# Mutating a minibinder against an IS605 OrfB transposase

The target is a Clostridia transposase of the IS605 OrfB family, or possibly one domain of it: MQTVTLRVKLLKPNKGKLEKMSRMLESYRQACAWFLEQAEILNTTSRTRLNRETYQRARDLFDLNRGTLQCAMLKVLSAKRSSLSQSAGAKRPAHLSLRKQFR

The starting design is a 91-residue minibinder: STTIIITFSLEGPLQVTVISDKSKDDAKVAKQDAYLFVLEQMVKARMSLEEFANSPEMLQKVIDFQRGKGFRGRVYRDKKTGNQVMEFVEQ

Folding the sequences together gives this model.
Amino acid sequence: MQTVTLRVKLLKPNKGKLEKMSRMLESYRQACAWFLEQAEILNTTSRTRLNRETYQRARDLFDLNRGTLQCAMLKVLSAKRSSLSQSAGAKRPAHLSLRKQFR
Amino acid sequence: STTIIITFSLEGPLQVTVISDKSKDDAKVAKQDAYLFVLEQMVKARMSLEEFANSPEMLQKVIDFQRGKGFRGRVYRDKKTGNQVMEFVEQ
């Protein structure tokens, strides 16, 4: 049984904070797309291997905290594992469907 | 099974809690997905959290998002706190 909780104070964000949140959201989307590209290049779904080969470069490329980058990596790996399982019967191109998820 | 609970506290924080028998990694992803979707919709609509929680249209967007991920949702107001609560249960 796993319980994880996130508490964030968002009562009245001003225009400047809304713009910062928008930039963070775009950076997160870009990080997900980048991690997918790296996982495809490495041809891996291994959390350990992807993290070892990409994490420091991700920290250099994206202004996101450690926890957010790790979630992006986990989200990509989960989607890639699911996509590979679905395409085992050669019914559709796994890479095209997966890339659409992270555009 | 996984349960996602989103609580819109009056003058308090947005809280997202995930209770799951699945891996810790899956629970973290589910939590982040739920949180970021609300954040994204607030930014697009230029709404405060209070405005969002009182918008049936926005709450329906959250329901639709979670339904696409395989969750059935309901919305209720916690009588003790007055908080709007959304609860999503994996189907």
């Amino acid at each position: 049984m796993q319980t994880v909780t996130l508490r964030v104070k968002l009562l009245k964000p001003n225009k400047g904070k809304l713009e910062k949140m928008s930039r963070m959201l775009e950076s997160y989307r870009q990080a997900c797309a980048w991690f997918l590209e790296q996982a495809e290049i490495l041809n891996t779904t291994s959390r350990t291997r992807l993290n070892r080969e990409t994490y420091q470069r991700a920290r250099d490329l994206f202004d996101l905290n450690r926890g957010t980058l790790q979630c992006a990596m986990l989200k990509v790996l989960s989607a890639k594992r699911s996509s590979l399982s679905q395409s085992a019967g050669a019914k559709r191109p796994a890479h095209l469907s997966l890339r659409k998820q992270f555009r | 099974s996984t349960t996602i609970i989103i609580t819109f506290s009056l003058e308090g924080p947005l809280q997202v809690t995930v209770i799951s028998d699945k891996s810790k990694d899956d629970a973290k992803v589910a939590k982040q997905d739920a949180y970021l979707f609300v954040l994204e919709q607030m930014v697009k609509a230029r709404m405060s959290l209070e405005e969002f929680a009182n918008s049936p249209e926005m709450l329906q967007k959250v329901i639709d998002f979670q339904r696409g991920k395989g969750f059935r949702g309901r919305v209720y107001r916690d009588k003790k706190t007055g908080n709007q609560v959304m609860e999503f249960v994996e189907q």

The site has two parts. A target strand, running from Gln2 to Lys9, pairs with the binder's second strand through backbone hydrogen bonds. Beside it, the binder's first helix lies across a largely hydrophobic surface that includes target Leu10, Met21, Leu25, Tyr28, Cys71 and Leu74, with the positively charged Arg47 and Lys75 toward one end.

Every structure and every effect on binding described here is computed, and none is measured. Each variant makes one mutation in the current lead, initially the starting design, and is compared with that lead.

1. K31A, in the binder's first helix, increases predicted affinity and becomes the current lead. Lys31 lies against Val4, Thr5 and Leu6 of the target strand, whereas alanine only grazes Val4 and Leu6. Binder Ala27 and Lys28 now reach target Val4 as well. Removing a long, charged side chain from this mostly nonpolar spot may let the helix settle closer to the strand.

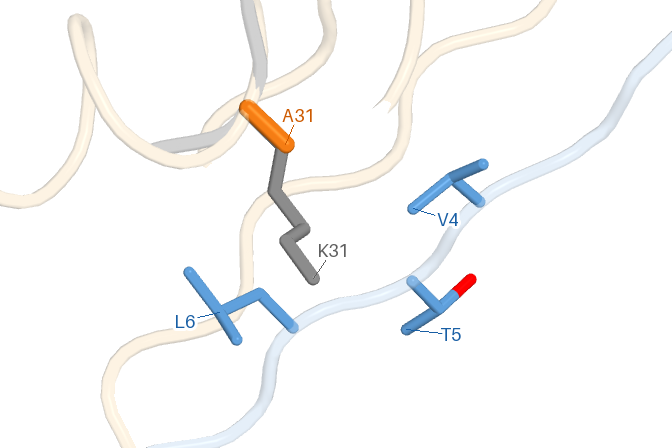
K31A beside target Val4, Thr5 and Leu6, with the old side chain in gray, the new one in orange and target residues in blue. Only one of the repeated predictions is pictured each time, with dashes for its possible hydrogen bonds; a bond that most other predictions lack is treated as absent in the text.

2. K24R, near the start of the same helix, leaves predicted binding about the same, so Lys24 stays. Arginine keeps the contact with target Gln2 and adds one with Val4, but this swap between long, positive side chains brings no evident benefit.

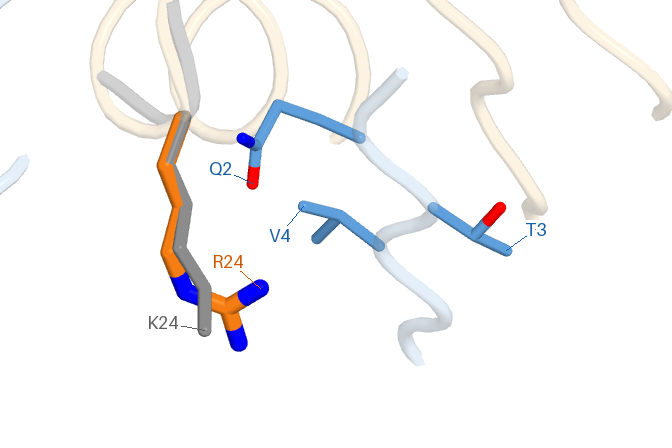
K24R with target Gln2, Thr3 and Val4.

3. S48T, in a binder loop, underperforms in silico and is dropped. Threonine rests against target Pro13, which serine only brushes, while binder Val43 loses touch with target Leu25. The branched side chain may nudge the end of the neighboring helix out of position.

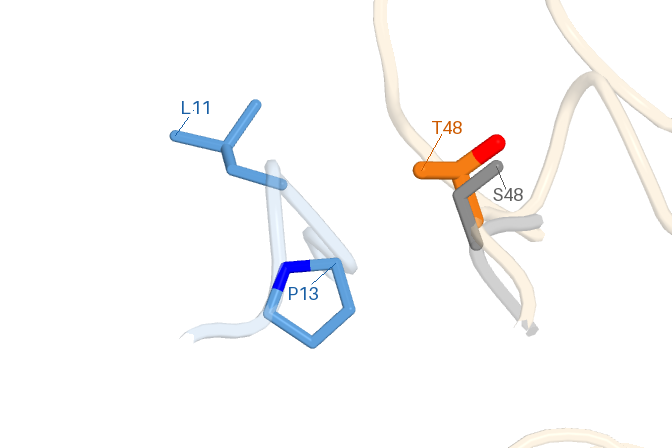
S48T near target Leu11 and Pro13.

4. With E11Q, in the loop before the binder's pairing strand, predicted affinity hardly moves, and the current lead stands. Glu11 makes only a glancing contact with target Leu11, and glutamine has no consistent partner. Elsewhere, binder Ser48 picks up target Lys12 and binder Val43 lets go of target Ser22. The charge at position 11 appears to matter little.

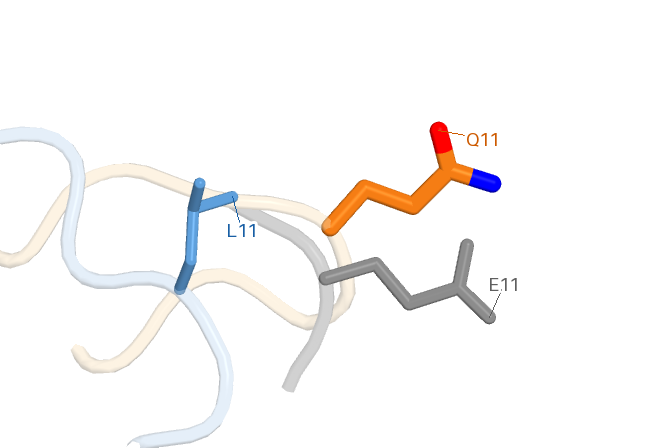
E11Q next to target Leu11.

5. E40Y, in the first helix, is expected to hurt binding badly and is not kept. Glu40 sits against target Leu25, presumably through the hydrocarbon part of its side chain, and tyrosine scarcely reaches that leucine. The ring may fit poorly here, though one weakened contact does not account for so large a drop.

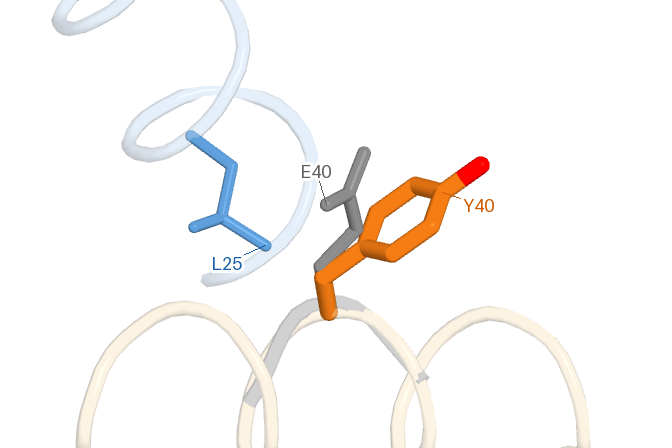
E40Y and target Leu25.

6. Y35E decreases predicted affinity sharply, so Tyr35 stays. From the middle of the first helix, tyrosine contacts target Val8. Glutamate touches both Leu6 and Val8, but binder Leu39 loses target Leu25. The likely cost lies in replacing a broad aromatic surface with a charge that must shed water to sit among nonpolar side chains.

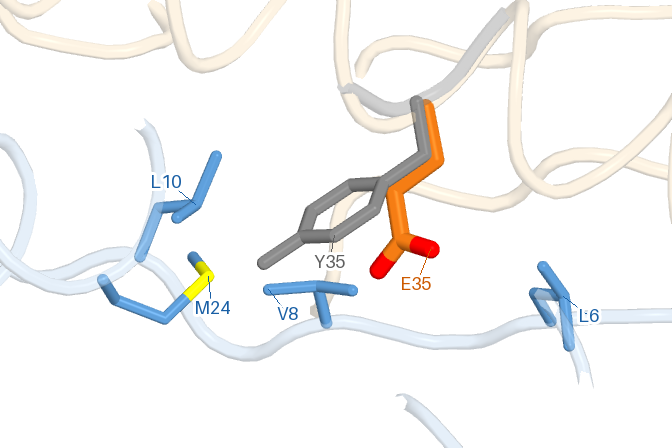
Y35E among target Leu6, Val8, Leu10 and Met24.

7. Q32M, one helical turn earlier, outperforms the current lead in silico and is carried forward with K31A. Gln32 contacts target Cys71, and methionine keeps that contact while extending to Tyr28. A flexible, nonpolar side chain plausibly suits the space between a cysteine and an aromatic ring better than a polar amide does.

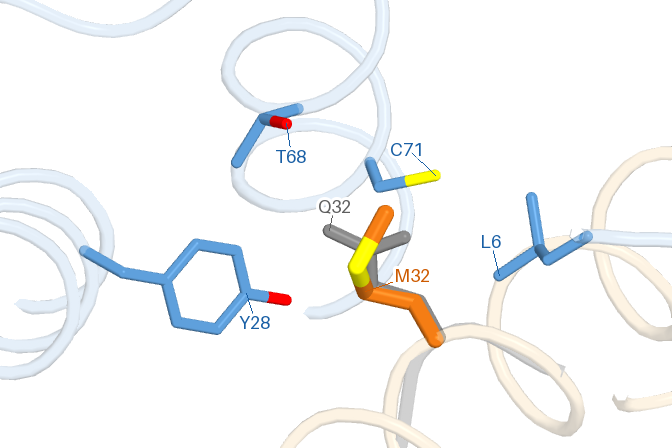
Q32M with target Leu6, Tyr28, Thr68 and Cys71.

8. L39Y, further along the first helix, lowers predicted affinity and is set aside. Leu39 nestles among target Leu10, Met21 and Leu25. Tyrosine retains all three and adds Met24, and other contacts appear, including a hydrogen bond from binder Asp26 to target Ser78. However, binder Met32 loses target Tyr28, and binder Leu36 loses target Leu25. The larger ring seems to shift the helix at the expense of its neighbors' packing.

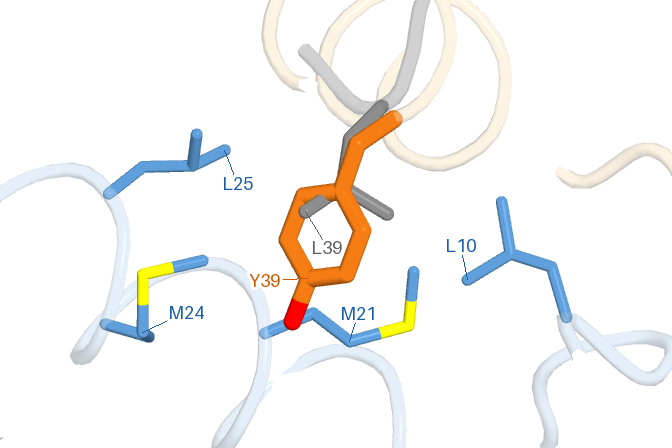
L39Y among target Leu10, Met21, Met24 and Leu25.

9. S48Q is expected to hurt binding, and the loop keeps its serine. Where serine just brushes target Pro13, glutamine lies against both Lys12 and Pro13, and binder Glu40 gains a salt bridge to target Arg29. These added contacts do not explain the decline. Since threonine also fares worse, the loop may simply favor a small residue.

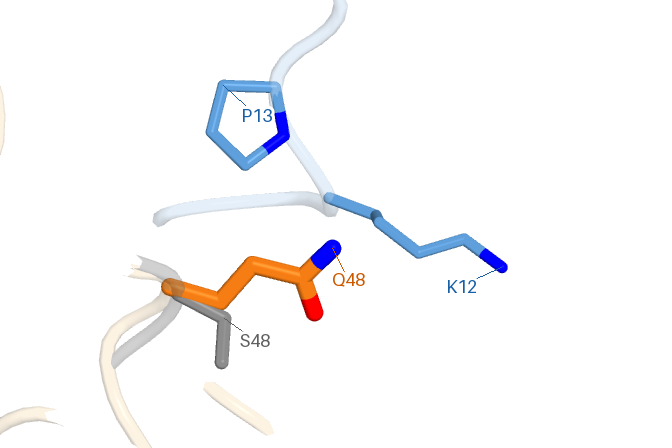
S48Q beside target Lys12 and Pro13.

10. D25L, early in the first helix, underperforms by a wide margin in silico and is discarded. Asp25 forms a salt bridge with target Arg47 and touches Leu74. Leucine contacts both residues but cannot pair with the arginine's charge, which is probably the main loss. Binder Met32 and Leu36 also come away from target Tyr28 and Leu25, respectively. Binder Lys28 no longer sits near the like charge of Arg47, but any relief is evidently too small to compensate.

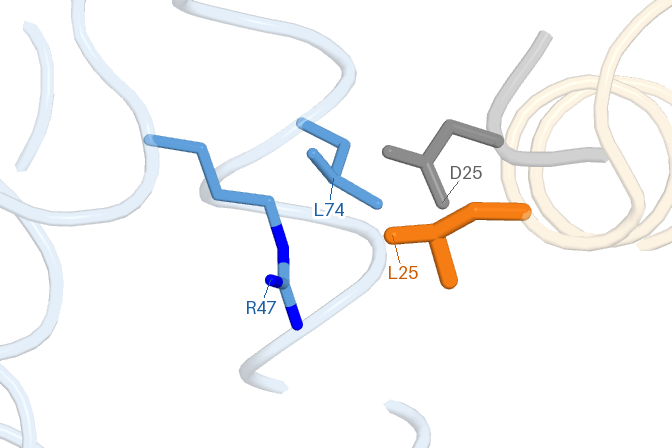
D25L with target Arg47 and Leu74.

11. P13F, in the binder's pairing strand, is expected to help binding and joins K31A/Q32M in the current lead. Proline contacts target Arg7 and Val8, and phenylalanine covers Lys9 too. Its ring may rest on the long hydrocarbon stems of the arginine and lysine. Proline is also an awkward fit in most strands, so its removal could favor the backbone pairing.

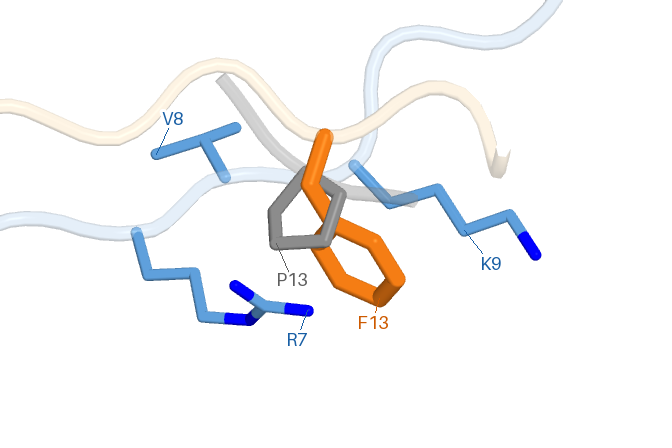
P13F alongside target Arg7, Val8 and Lys9.

12. Predicted affinity decreases with L39Q, so Leu39 remains. Glutamine still touches target Met21 and forms a hydrogen bond to its backbone, but it gives up leucine's contacts with Leu10 and Leu25. Binder Ser48 also slips off target Pro13. Together with the tyrosine variant, this suggests that position 39 needs a nonpolar side chain of moderate size.

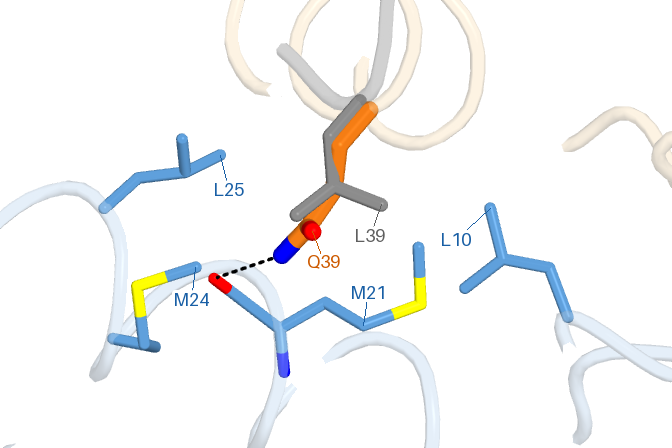
L39Q among target Leu10, Met21, Met24 and Leu25.

13. E40Q performs on a par with the current lead in silico and is not adopted. Glutamine lies against target Leu25 just as glutamate does, and the contact between binder Ser48 and target Pro13 disappears at no apparent cost. Set beside E40Y, this implies that shape matters more than charge at position 40.

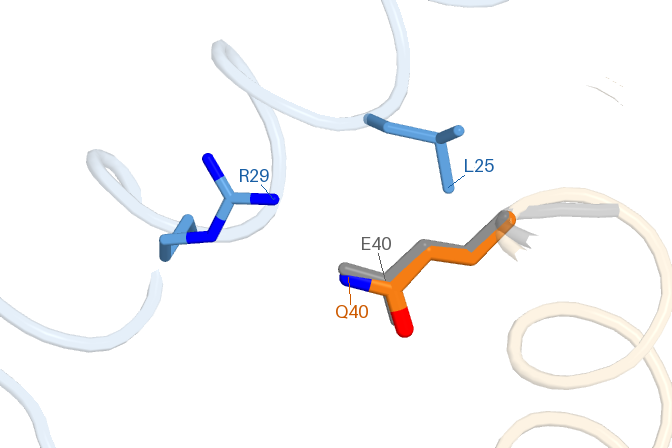
E40Q near target Leu25 and Arg29.

14. L36Y, in the middle of the first helix, brings a large decrease in predicted affinity and is dropped. Leu36 fits against target Met24, Leu25 and Tyr28, and tyrosine keeps only the last two. Binder Met32 loses target Tyr28 and Thr68, and binder Asp25 packs less closely against target Arg47. The ring is probably too bulky for this space, disturbing contacts along the helix.

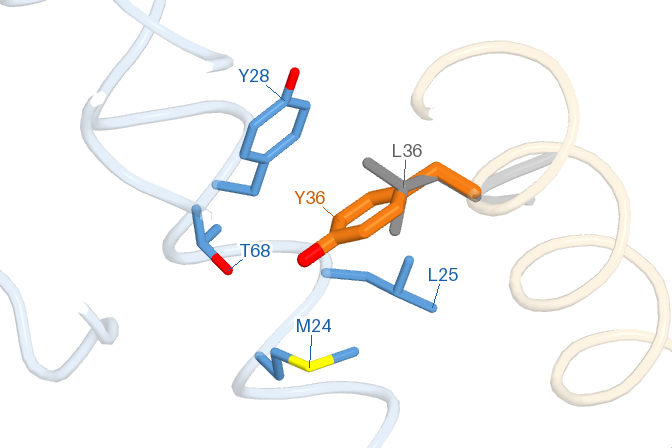
L36Y with target Met24, Leu25, Tyr28 and Thr68.

15. S20T, at the end of the pairing strand, makes no appreciable difference to modelled binding, and Ser20 stays. Both residues form the same backbone hydrogen bond with target Gln2, an interaction that need not depend on an extra methyl group. Binder Ser48 again loses target Pro13.

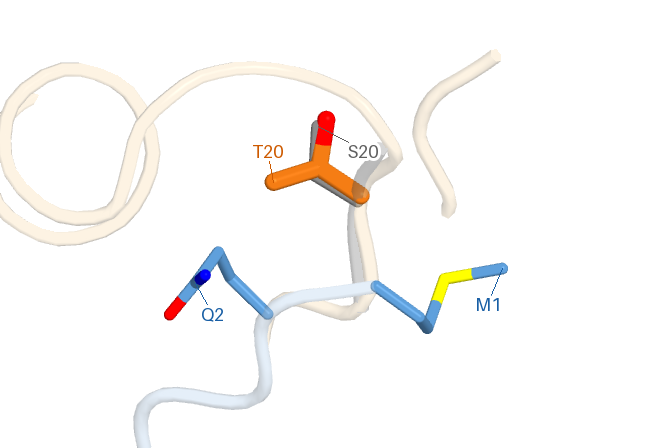
S20T beside target Met1 and Gln2.

16. D33A, in the first helix, is expected to hurt binding severely, so Asp33 is retained. Aspartate forms a salt bridge with target Lys75, while alanine makes no lasting contact with the target. Binder Tyr35 and Ser48 also lose target Leu6 and Pro13, respectively. Although binder Lys69 is no longer close to the like-charged Lys75, the missing salt bridge seems to dominate.

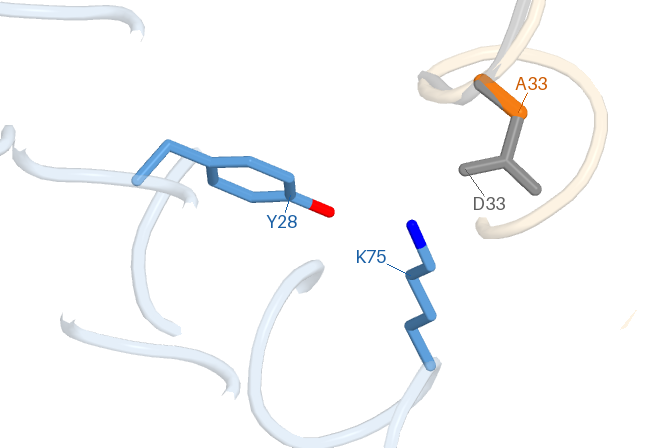
D33A with target Tyr28 and Lys75.

The best design overall is P13F/K31A/Q32M. It far outperforms the starting design in silico, and its interface is predicted with confidence.

Its sequence is: STTIIITFSLEGFLQVTVISDKSKDDAKVAAMDAYLFVLEQMVKARMSLEEFANSPEMLQKVIDFQRGKGFRGRVYRDKKTGNQVMEFVEQ

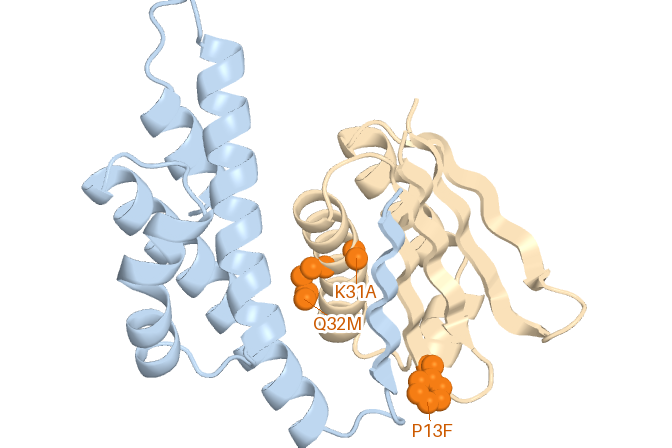
The final complex, with the target in pale blue, the binder in pale orange and the side chains of P13F/K31A/Q32M as orange spheres.

For this target, the predictions favor a binder that pairs a strand with the target's own and lays a closely fitted helix beside it. Binder residues 12, 14, 16, 18 and 20 supply backbone hydrogen bonds to target Leu10, Val8, Leu6, Val4 and Gln2, and phenylalanine is preferred to proline at position 13. On the helix, the favored pattern is a small residue at 31, a flexible nonpolar one at 32, an aromatic ring at 35 and leucine-sized hydrophobes at 36 and 39. Acidic side chains at 25 and 33 complement target Arg47 and Lys75.

The predictions argue against removing either of those salt bridges, putting tyrosine at binder positions 36, 39 or 40, bringing a charge to 35 or a polar amide to 39, and enlarging Ser48. Conservative mutations at 11, 20, 24 and 40 look neutral. Extra contacts alone are a poor guide, since several variants touch more of the target and still lose predicted affinity.